Mutational analysis of a nanobody designed against a bacterial HTH cro/C1-type protein

The target was a bacterial HTH cro/C1-type domain-containing protein.

Target sequence: MSNSSTTTDADRIDPIHPGEVLMEDFIEGFGITQNKLATAIGVPPRRINEIVHGKRGITADTAVRLAKYFGTSAELWMNLQSHYELRLERRALREQLESIVPLQSVA

Starting nanobody, numbered sequentially rather than by an antibody scheme: EVQLVESGGGLVQPGGSLTLSCAASGSTGSVLYTAWYRQAPGKKRELVAGIELGRVFAYADSVKGRFTISRDNAKNSVYLQMNSLRAEDTAVYYCAVLTLGEDFTYHWGQGTLVTVSS

Predicted complex (target, then binder):
Amino acid sequence: MSNSSTTTDADRIDPIHPGEVLMEDFIEGFGITQNKLATAIGVPPRRINEIVHGKRGITADTAVRLAKYFGTSAELWMNLQSHYELRLERRALREQLESIVPLQSVA
Amino acid sequence: EVQLVESGGGLVQPGGSLTLSCAASGSTGSVLYTAWYRQAPGKKRELVAGIELGRVFAYADSVKGRFTISRDNAKNSVYLQMNSLRAEDTAVYYCAVLTLGEDFTYHWGQGTLVTVSS
């Protein structure tokens, strides 16, 4: 999907939640259900539902469980979550960041 | 931008073998994982196999023991060795990569047709 308008439209587009990756590529990709996944990894189905709808983040606990079940690294899930959180914070802190003066580094 | 080129598809008899390759170019340093998908006419696209860096994380049940996914980091290429092919394996095979840029993005190749006919 391409952005067809000015750069200001990017401010209105929410960052993609790692739950979209989980839902589209893994749950749907393997042809399983959210309930089957939840049961398989020992978590309440509500946790999976909230993650795929972007209402809950992927914690380290969930990442390790997903990694075991799907055969990925846990780091895959944590990287997706971290990127999402940083994107949100950069948007939320834009004004505050402008007032922070970088420390000049000594090599 | 990542660009993907699949090759290796073709017509093969049942029981035969093919090797598909997926060569990646461009900004490949942001790739999180590579996967092979296939789509037969009138069916949903399905995940066949996936590889995160050098770790294989998936094979579809229908291909376990017959297909092997592998990666050559020096060539930025991912391969799918398909053995003991069956008519049910007939599909267009796509390689796709998930990248971490500004947002998570899938990049898809154009696909390569595999036809298994008796």
């Amino acid at each position: 999907m391409s952005n067809s308008s000015t750069t200001t439209d990017a401010d209105r587009i929410d960052p993609i939640h790692p739950g979209e990756v989980l839902m589209e590529d893994f749950i749907e990709g393997f042809g399983i259900t959210q309930n089957k996944l939840a049961t398989a990894i020992g978590v309440p189905p509500r946790r999976i539902n909230e993650i795929v709808h972007g209402k809950r983040g992927i914690t380290a606990d969930t990442a390790v469980r997903l990694a075991k079940y799907f055969g990925t690294s846990a780091e895959l899930w944590m990287n997706l979550q971290s990127h999402y959180e940083l994107r949100l914070e950069r948007r939320a802190l834009r004004e505050q960041l402008e007032s922070i003066v970088p420390l000049q580094s000594v090599a | 931008e990542v660009q993907l080129v699949e090759s290796g598809g073709g017509l093969v008899q049942p029981g035969g073998s093919l090797t598909l390759s997926c060569a990646a170019s461009g900004s490949t340093g942001s790739v999180l994982y590579t996967a092979w998908y296939r789509q037969a006419p009138g069916k949903k696209r399905e995940l066949v196999a996936g590889i995160e860096l050098g770790r294989v994380f998936a094979y579809a049940d229908s291909v376990k023991g017959r297909f092997t996914i592998s990666r050559d980091n020096a060539k930025n290429s991912v391969y799918l060795q398909m053995n003991s092919l069956r008519a049910e394996d007939t599909a267009v095979y796509y390689c796709a990569v998930l990248t971490l840029g500004e947002d998570f993005t899938y990049h898809w190749g154009q696909g390569t047709l595999v036809t298994v006919s008796s």

All structures and effects on binding were predicted computationally, and none was measured.

The first mutant carried E52N in CDR2, where Glu52 lay against target Ser73 and hydrogen-bonded to its backbone and side chain. With this mutation made, the starting design, as incumbent, was predicted to be the better binder. The mutant could not be placed reliably on the target. The shorter, uncharged asparagine may have been unable to reproduce those hydrogen bonds.

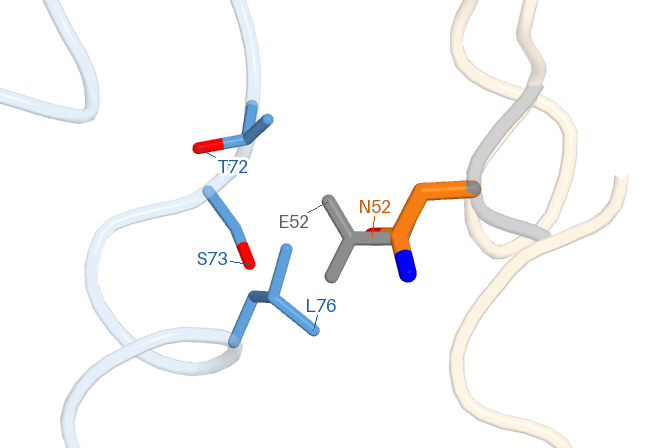
E52N overlaid on the earlier design's pose, with the old side chain in gray, the new one in orange and target Thr72, Ser73 and Leu76 in blue. Throughout, dashed lines are the polar contacts of just the one model drawn; the text counts only contacts that most of the models share.

L100M replaced a CDR3 leucine that rested on target His83. It was flagged as probably indistinguishable from the incumbent in predicted binding and was not kept. Met100 reached target Asn79 and Leu80 as well as His83, but the wider contact brought no evident benefit in this design.

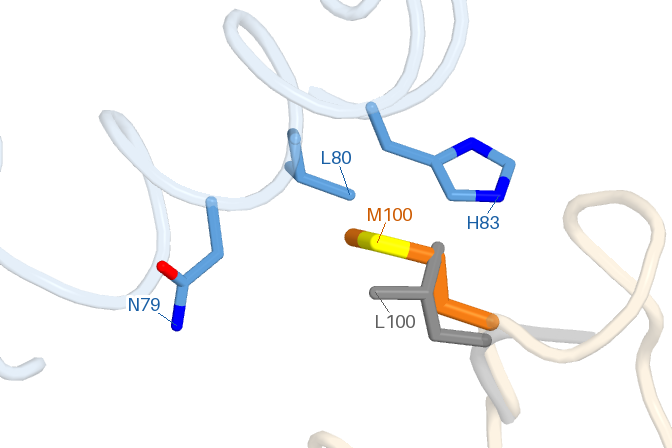
L100M with target Asn79, Leu80 and His83.

R55K exchanged a CDR2 arginine that leaned on target Thr72. With lysine present, the binder's hold was predicted to stay about the same, and the incumbent stood. Conservation of the positive charge may have accounted for this, although the mutant's pose was too uncertain to tell.

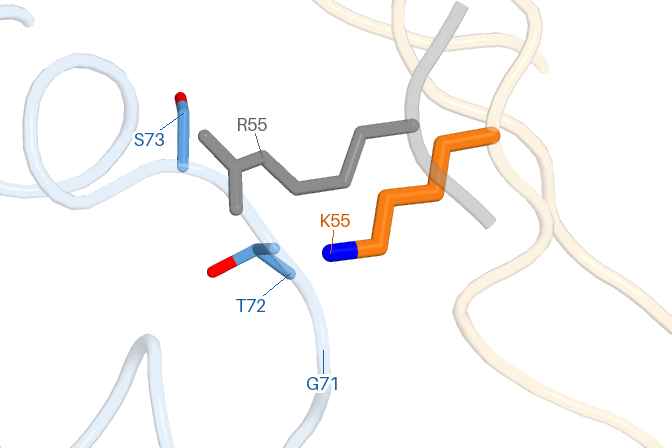
R55K with target Gly71, Thr72 and Ser73.

E102Y altered a CDR3 residue whose backbone hydrogen-bonded to target His83 and Arg87. Once it was made, the mutant was predicted to match the incumbent, which was retained. Tyr102 lay against target Arg87 without those bonds, so the new packing may have offset their loss.

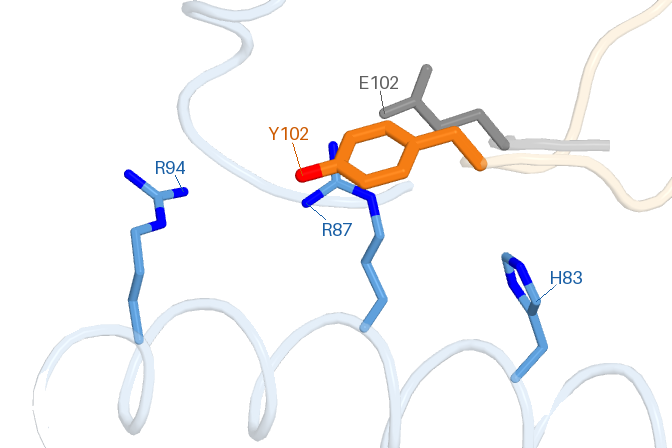
E102Y with target His83, Arg87 and Arg94.

The next mutant combined R55S, L100T and Y106L. Binder Arg55 and Leu100 contacted target Thr72 and His83, respectively, while Tyr106 in CDR3 touched and hydrogen-bonded to target Asp25. The prediction flagged the set as probably looser than the incumbent. No dependable pose emerged, and the loss could not be assigned to any one of the smaller side chains.

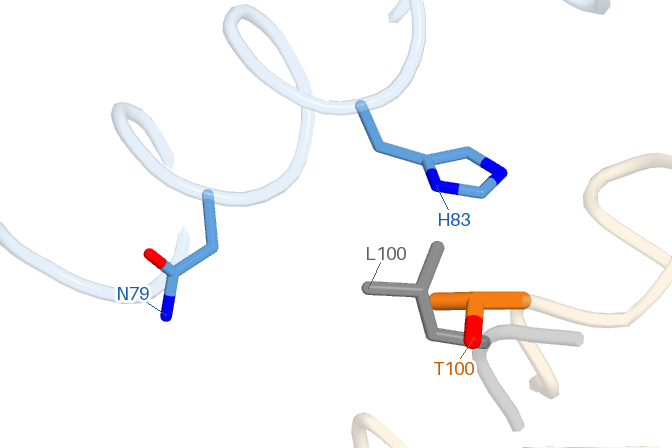
L100T with target Asn79 and His83.

Y33F in CDR1 was paired with A58G in CDR2. Binder Tyr33 hydrogen-bonded to target Asp25 and sat against Phe26 and Leu76, and binder Ala58 touched target Phe30. With both mutations present, the predicted hold was essentially unchanged, and neither was kept. Phe33 retained only the contact with target Leu76, while Gly58 grazed target Phe30 and Phe70. The tyrosine hydroxyl and alanine methyl thus appeared dispensable in this setting.

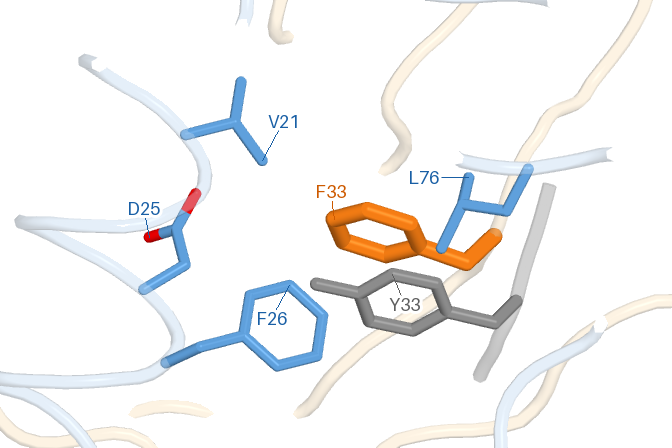
Y33F with target Val21, Asp25, Phe26 and Leu76.

V56L enlarged a CDR2 residue that scarcely reached target Gly71. With leucine there, the incumbent was predicted to remain the better binder. The mutant had no well-defined pose, and the marginal original contact did not explain the loss.

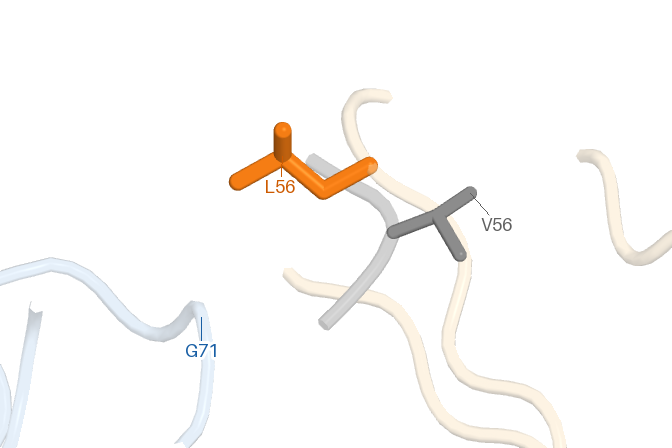
V56L overlaid on the earlier design's pose, with target Gly71.

F57M in CDR2 came with D103E and F104V in CDR3. Binder Phe57 covered target Phe26, Gly71 and Thr72; binder Asp103 touched target Ile16 and formed a salt bridge with Arg87; and binder Phe104 contacted target Ile16, Val21, Leu80 and His83. The mutant was flagged as probably far tighter in predicted binding and became the incumbent.

Met57 kept the same partners, Glu103 only brushed target His83 and Arg87, and Val104 kept all but target Val21. Elsewhere, binder Ala58 left target Phe30 to pack against Phe70 and form a backbone-to-backbone hydrogen bond with it, and binder Leu100 gained target Asn79. Removing the bulky rings may have let the loops settle closer, although no individual mutation could be credited.

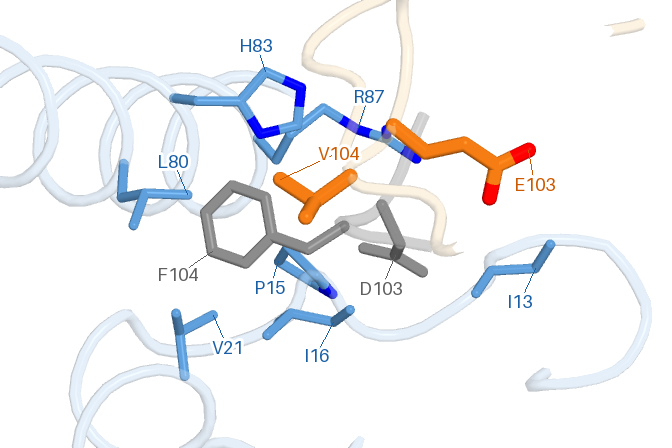
F104V and D103E with target residues including Ile16, Val21, Leu80, His83 and Arg87.

R55K and A58G were then introduced together. In this incumbent, binder Arg55 contacted target Thr72 and Ser73, and binder Ala58 was bonded to and packed against target Phe70. With the pair present, the hold was predicted to loosen greatly. Lys55 shifted to target Gly71, and Gly58 lost the backbone bond, only skimming target Phe30 and Phe70. Both mutations had been tolerated in the starting background, so flexible glycine may have become costly once there was a backbone bond to support, though its effect was not isolated.

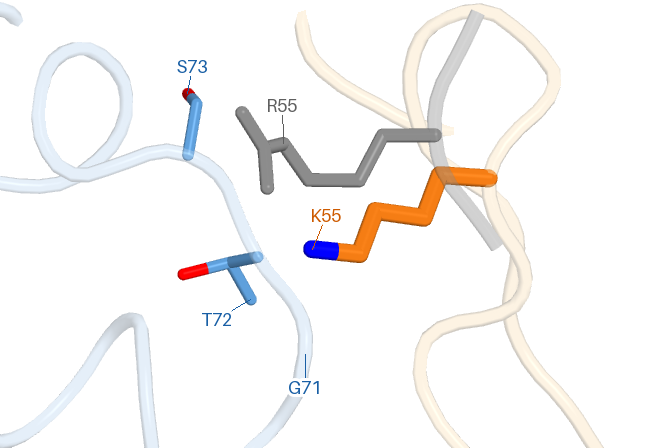
R55K beside target Gly71, Thr72 and Ser73.

A58P and L100M changed the alanine bonded to target Phe70 and the leucine lying on target Asn79 and His83. With these made, the incumbent was predicted to be the better binder. Pro58 contacted target Phe30 and Phe70 without the backbone bond, Met100 added target Leu80, and binder Met57 lost target Gly71. Proline has no amide hydrogen to donate, which made it the likelier cause.

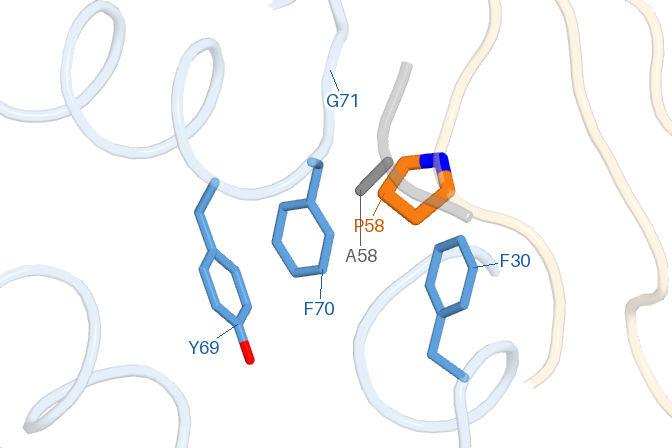
A58P with target Phe30, Tyr69, Phe70 and Gly71.

Another mutant joined R55K with A58P, at the residues contacting target Thr72 and Ser73 and target Phe70, respectively. It was flagged as probably far looser than the incumbent in computed binding. Lys55 touched target Thr72 and hydrogen-bonded to its backbone, while Pro58 lay against target Phe70 and Gly71. The backbone bond to Phe70 and the contact of binder Met57 with Gly71 were again missing, and the lysine's new bond apparently did not compensate.

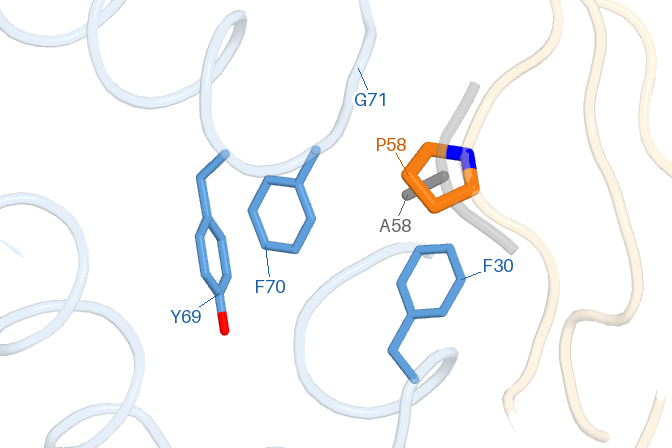
A58P beside target Phe30, Tyr69, Phe70 and Gly71.

L32K and A58K replaced a CDR1 leucine seated on target Leu76 and Leu80 and the alanine bonded to target Phe70. With both lysines present, the hold was predicted to weaken sharply. Lys58 preserved the bond and the packing, but Lys32 made only glancing contact with target Leu76 and Asn79, and binder Val104 lost target Leu80. A charge brought to this hydrophobic patch was the more plausible cause.

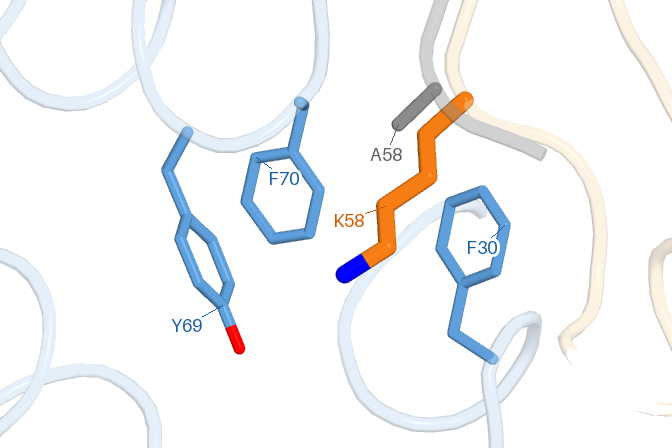
A58K with target Phe30, Tyr69 and Phe70.

Y33I and E52H altered the tyrosine that engaged target Asp25, Phe26 and Leu76 and the glutamate hydrogen-bonded to target Ser73. After these changes, the incumbent was predicted to be by far the better binder. No trustworthy pose was obtained. As with E52N, disruption of the serine bonds was a possible reason, and removal of the aromatic ring may have added to it.

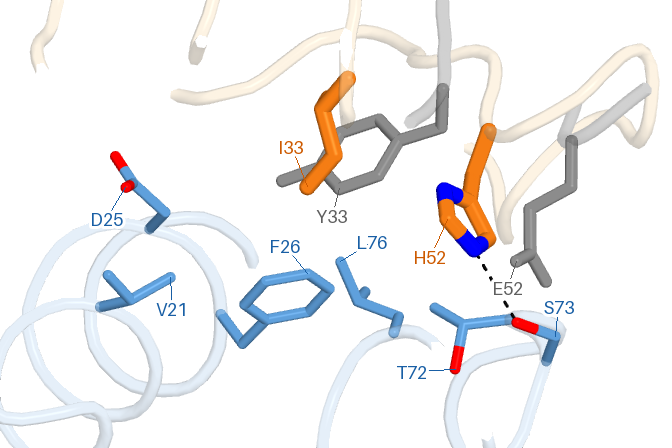
E52H and Y33I with target Val21, Asp25, Phe26, Thr72, Ser73 and Leu76.

V56P was combined with Y106S. Binder Val56 just grazed target Gly71, whereas binder Tyr106 touched and hydrogen-bonded to target Asp25. The prediction flagged the pair as probably tighter than the incumbent, and both were carried forward. Pro56 remained marginal and Ser106 had no persistent target contact. Binder Arg55 also lost target Thr72, and binder Glu102 lost its bond to target Arg87. The contacts therefore did not explain the gain, though proline may have stiffened CDR2 in a favorable shape.

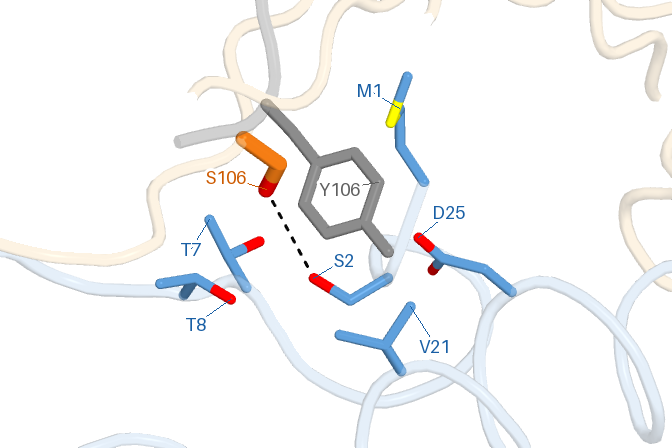
Y106S with target Met1, Ser2, Thr7, Thr8, Val21 and Asp25.

A58P was next made alone, at the alanine still bonded to target Phe70. With proline present, the hold was predicted to loosen greatly. Pro58 touched target Phe30 and Phe70 but lacked the backbone bond. Binder framework residue Leu47 also lost a backbone bond to target Gly29, and binder Leu32 and Met57 lost target Leu76 and Gly71, respectively. Binder Glu52, Arg55 and Glu102 gained contacts with target Leu76, Thr72 and Arg87, in that order. Proline was thus sufficient for the predicted loss, probably by breaking the backbone pairing and shifting the interface.

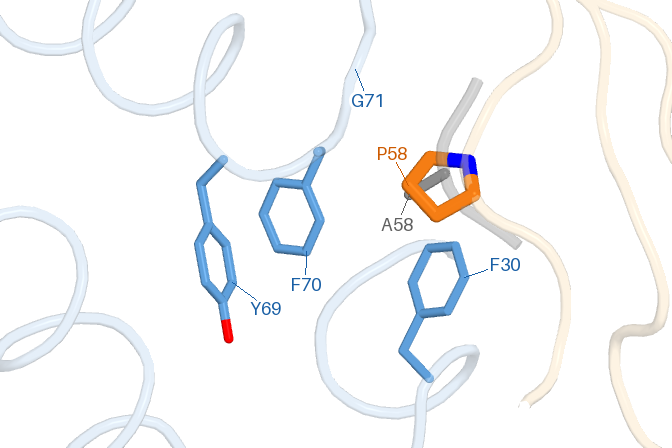
A58P near target Phe30, Tyr69, Phe70 and Gly71.

L100M was also made alone, with the leucine resting on target Asn79 and His83. With it in place, the incumbent was predicted to be outperformed, and the mutant succeeded it. Met100 added target Leu80, and binder Glu102 regained its backbone bond to target Arg87. The longer, flexible side chain probably suited this surface. Because it had made the same contacts without benefit in the starting design, its value appeared to depend on the intervening mutations.

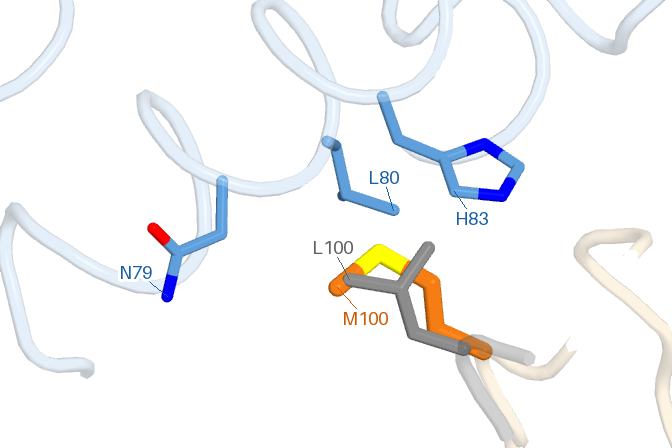
L100M beside target Asn79, Leu80 and His83.

L32I and L98D changed the CDR1 leucine on target Leu76 and Leu80 and a CDR3 leucine on target Val21. The pair was flagged as probably far looser than the incumbent in predicted binding. The mutant's placement was uncertain. A carboxylate facing a nonpolar valine was a likely penalty, although the different branching of isoleucine could have contributed.

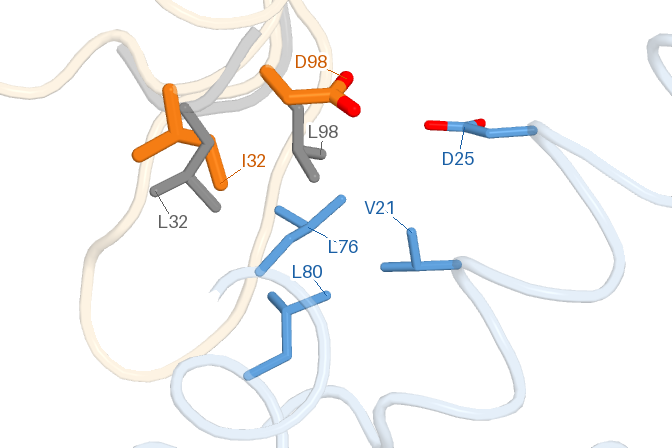
L32I and L98D overlaid on the earlier design's pose, with target Val21, Asp25, Leu76 and Leu80.

The best design overall carried V56P, F57M, L100M, D103E, F104V and Y106S. It was predicted to bind far better than the starting nanobody, with a confidently modelled interface.

Final sequence: EVQLVESGGGLVQPGGSLTLSCAASGSTGSVLYTAWYRQAPGKKRELVAGIELGRPMAYADSVKGRFTISRDNAKNSVYLQMNSLRAEDTAVYYCAVLTMGEEVTSHWGQGTLVTVSS

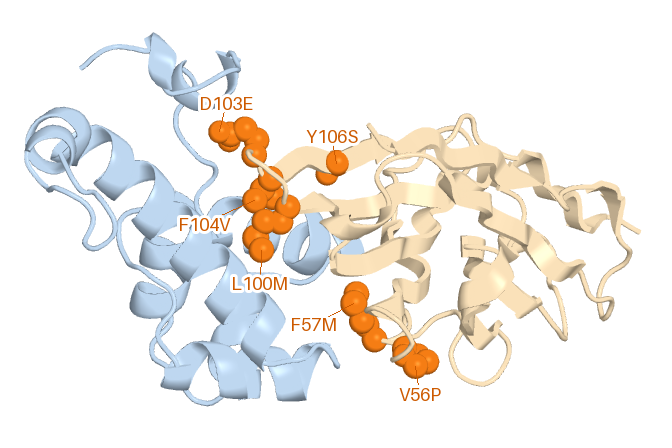
The final complex, with the target in pale blue, the binder in pale orange and side chains that differ from the start as orange spheres.

The predictions favored nonpolar side chains against the target's hydrophobic surface: binder Leu32 on target Leu76 and Leu80, binder Met57 on target Phe26, binder Leu98 on target Val21, binder Met100 on target Leu80 and His83, and binder Val104 on target Ile16, Leu80 and His83. They also favored an aromatic ring at binder position 33, beside target Leu76. The preferred polar contacts joined binder Glu52 to target Ser73, the backbone of binder Gly101 and Glu102 to target His83, and the backbone of binder Glu102 to target Arg87, which also formed a salt bridge with binder Glu103 in the final model. Binder Leu47 and Ala58 paired backbone to backbone with target Gly29 and Phe70.

The predictions disfavored proline at binder position 58, asparagine at 52 and leucine at 56. On the weaker evidence of combined mutations, they also argued against charges at 32 or 98, and against glycine at 58 once its backbone bond had formed. Overall, they favored a close fit that preserved the backbone pairing over added side-chain bulk.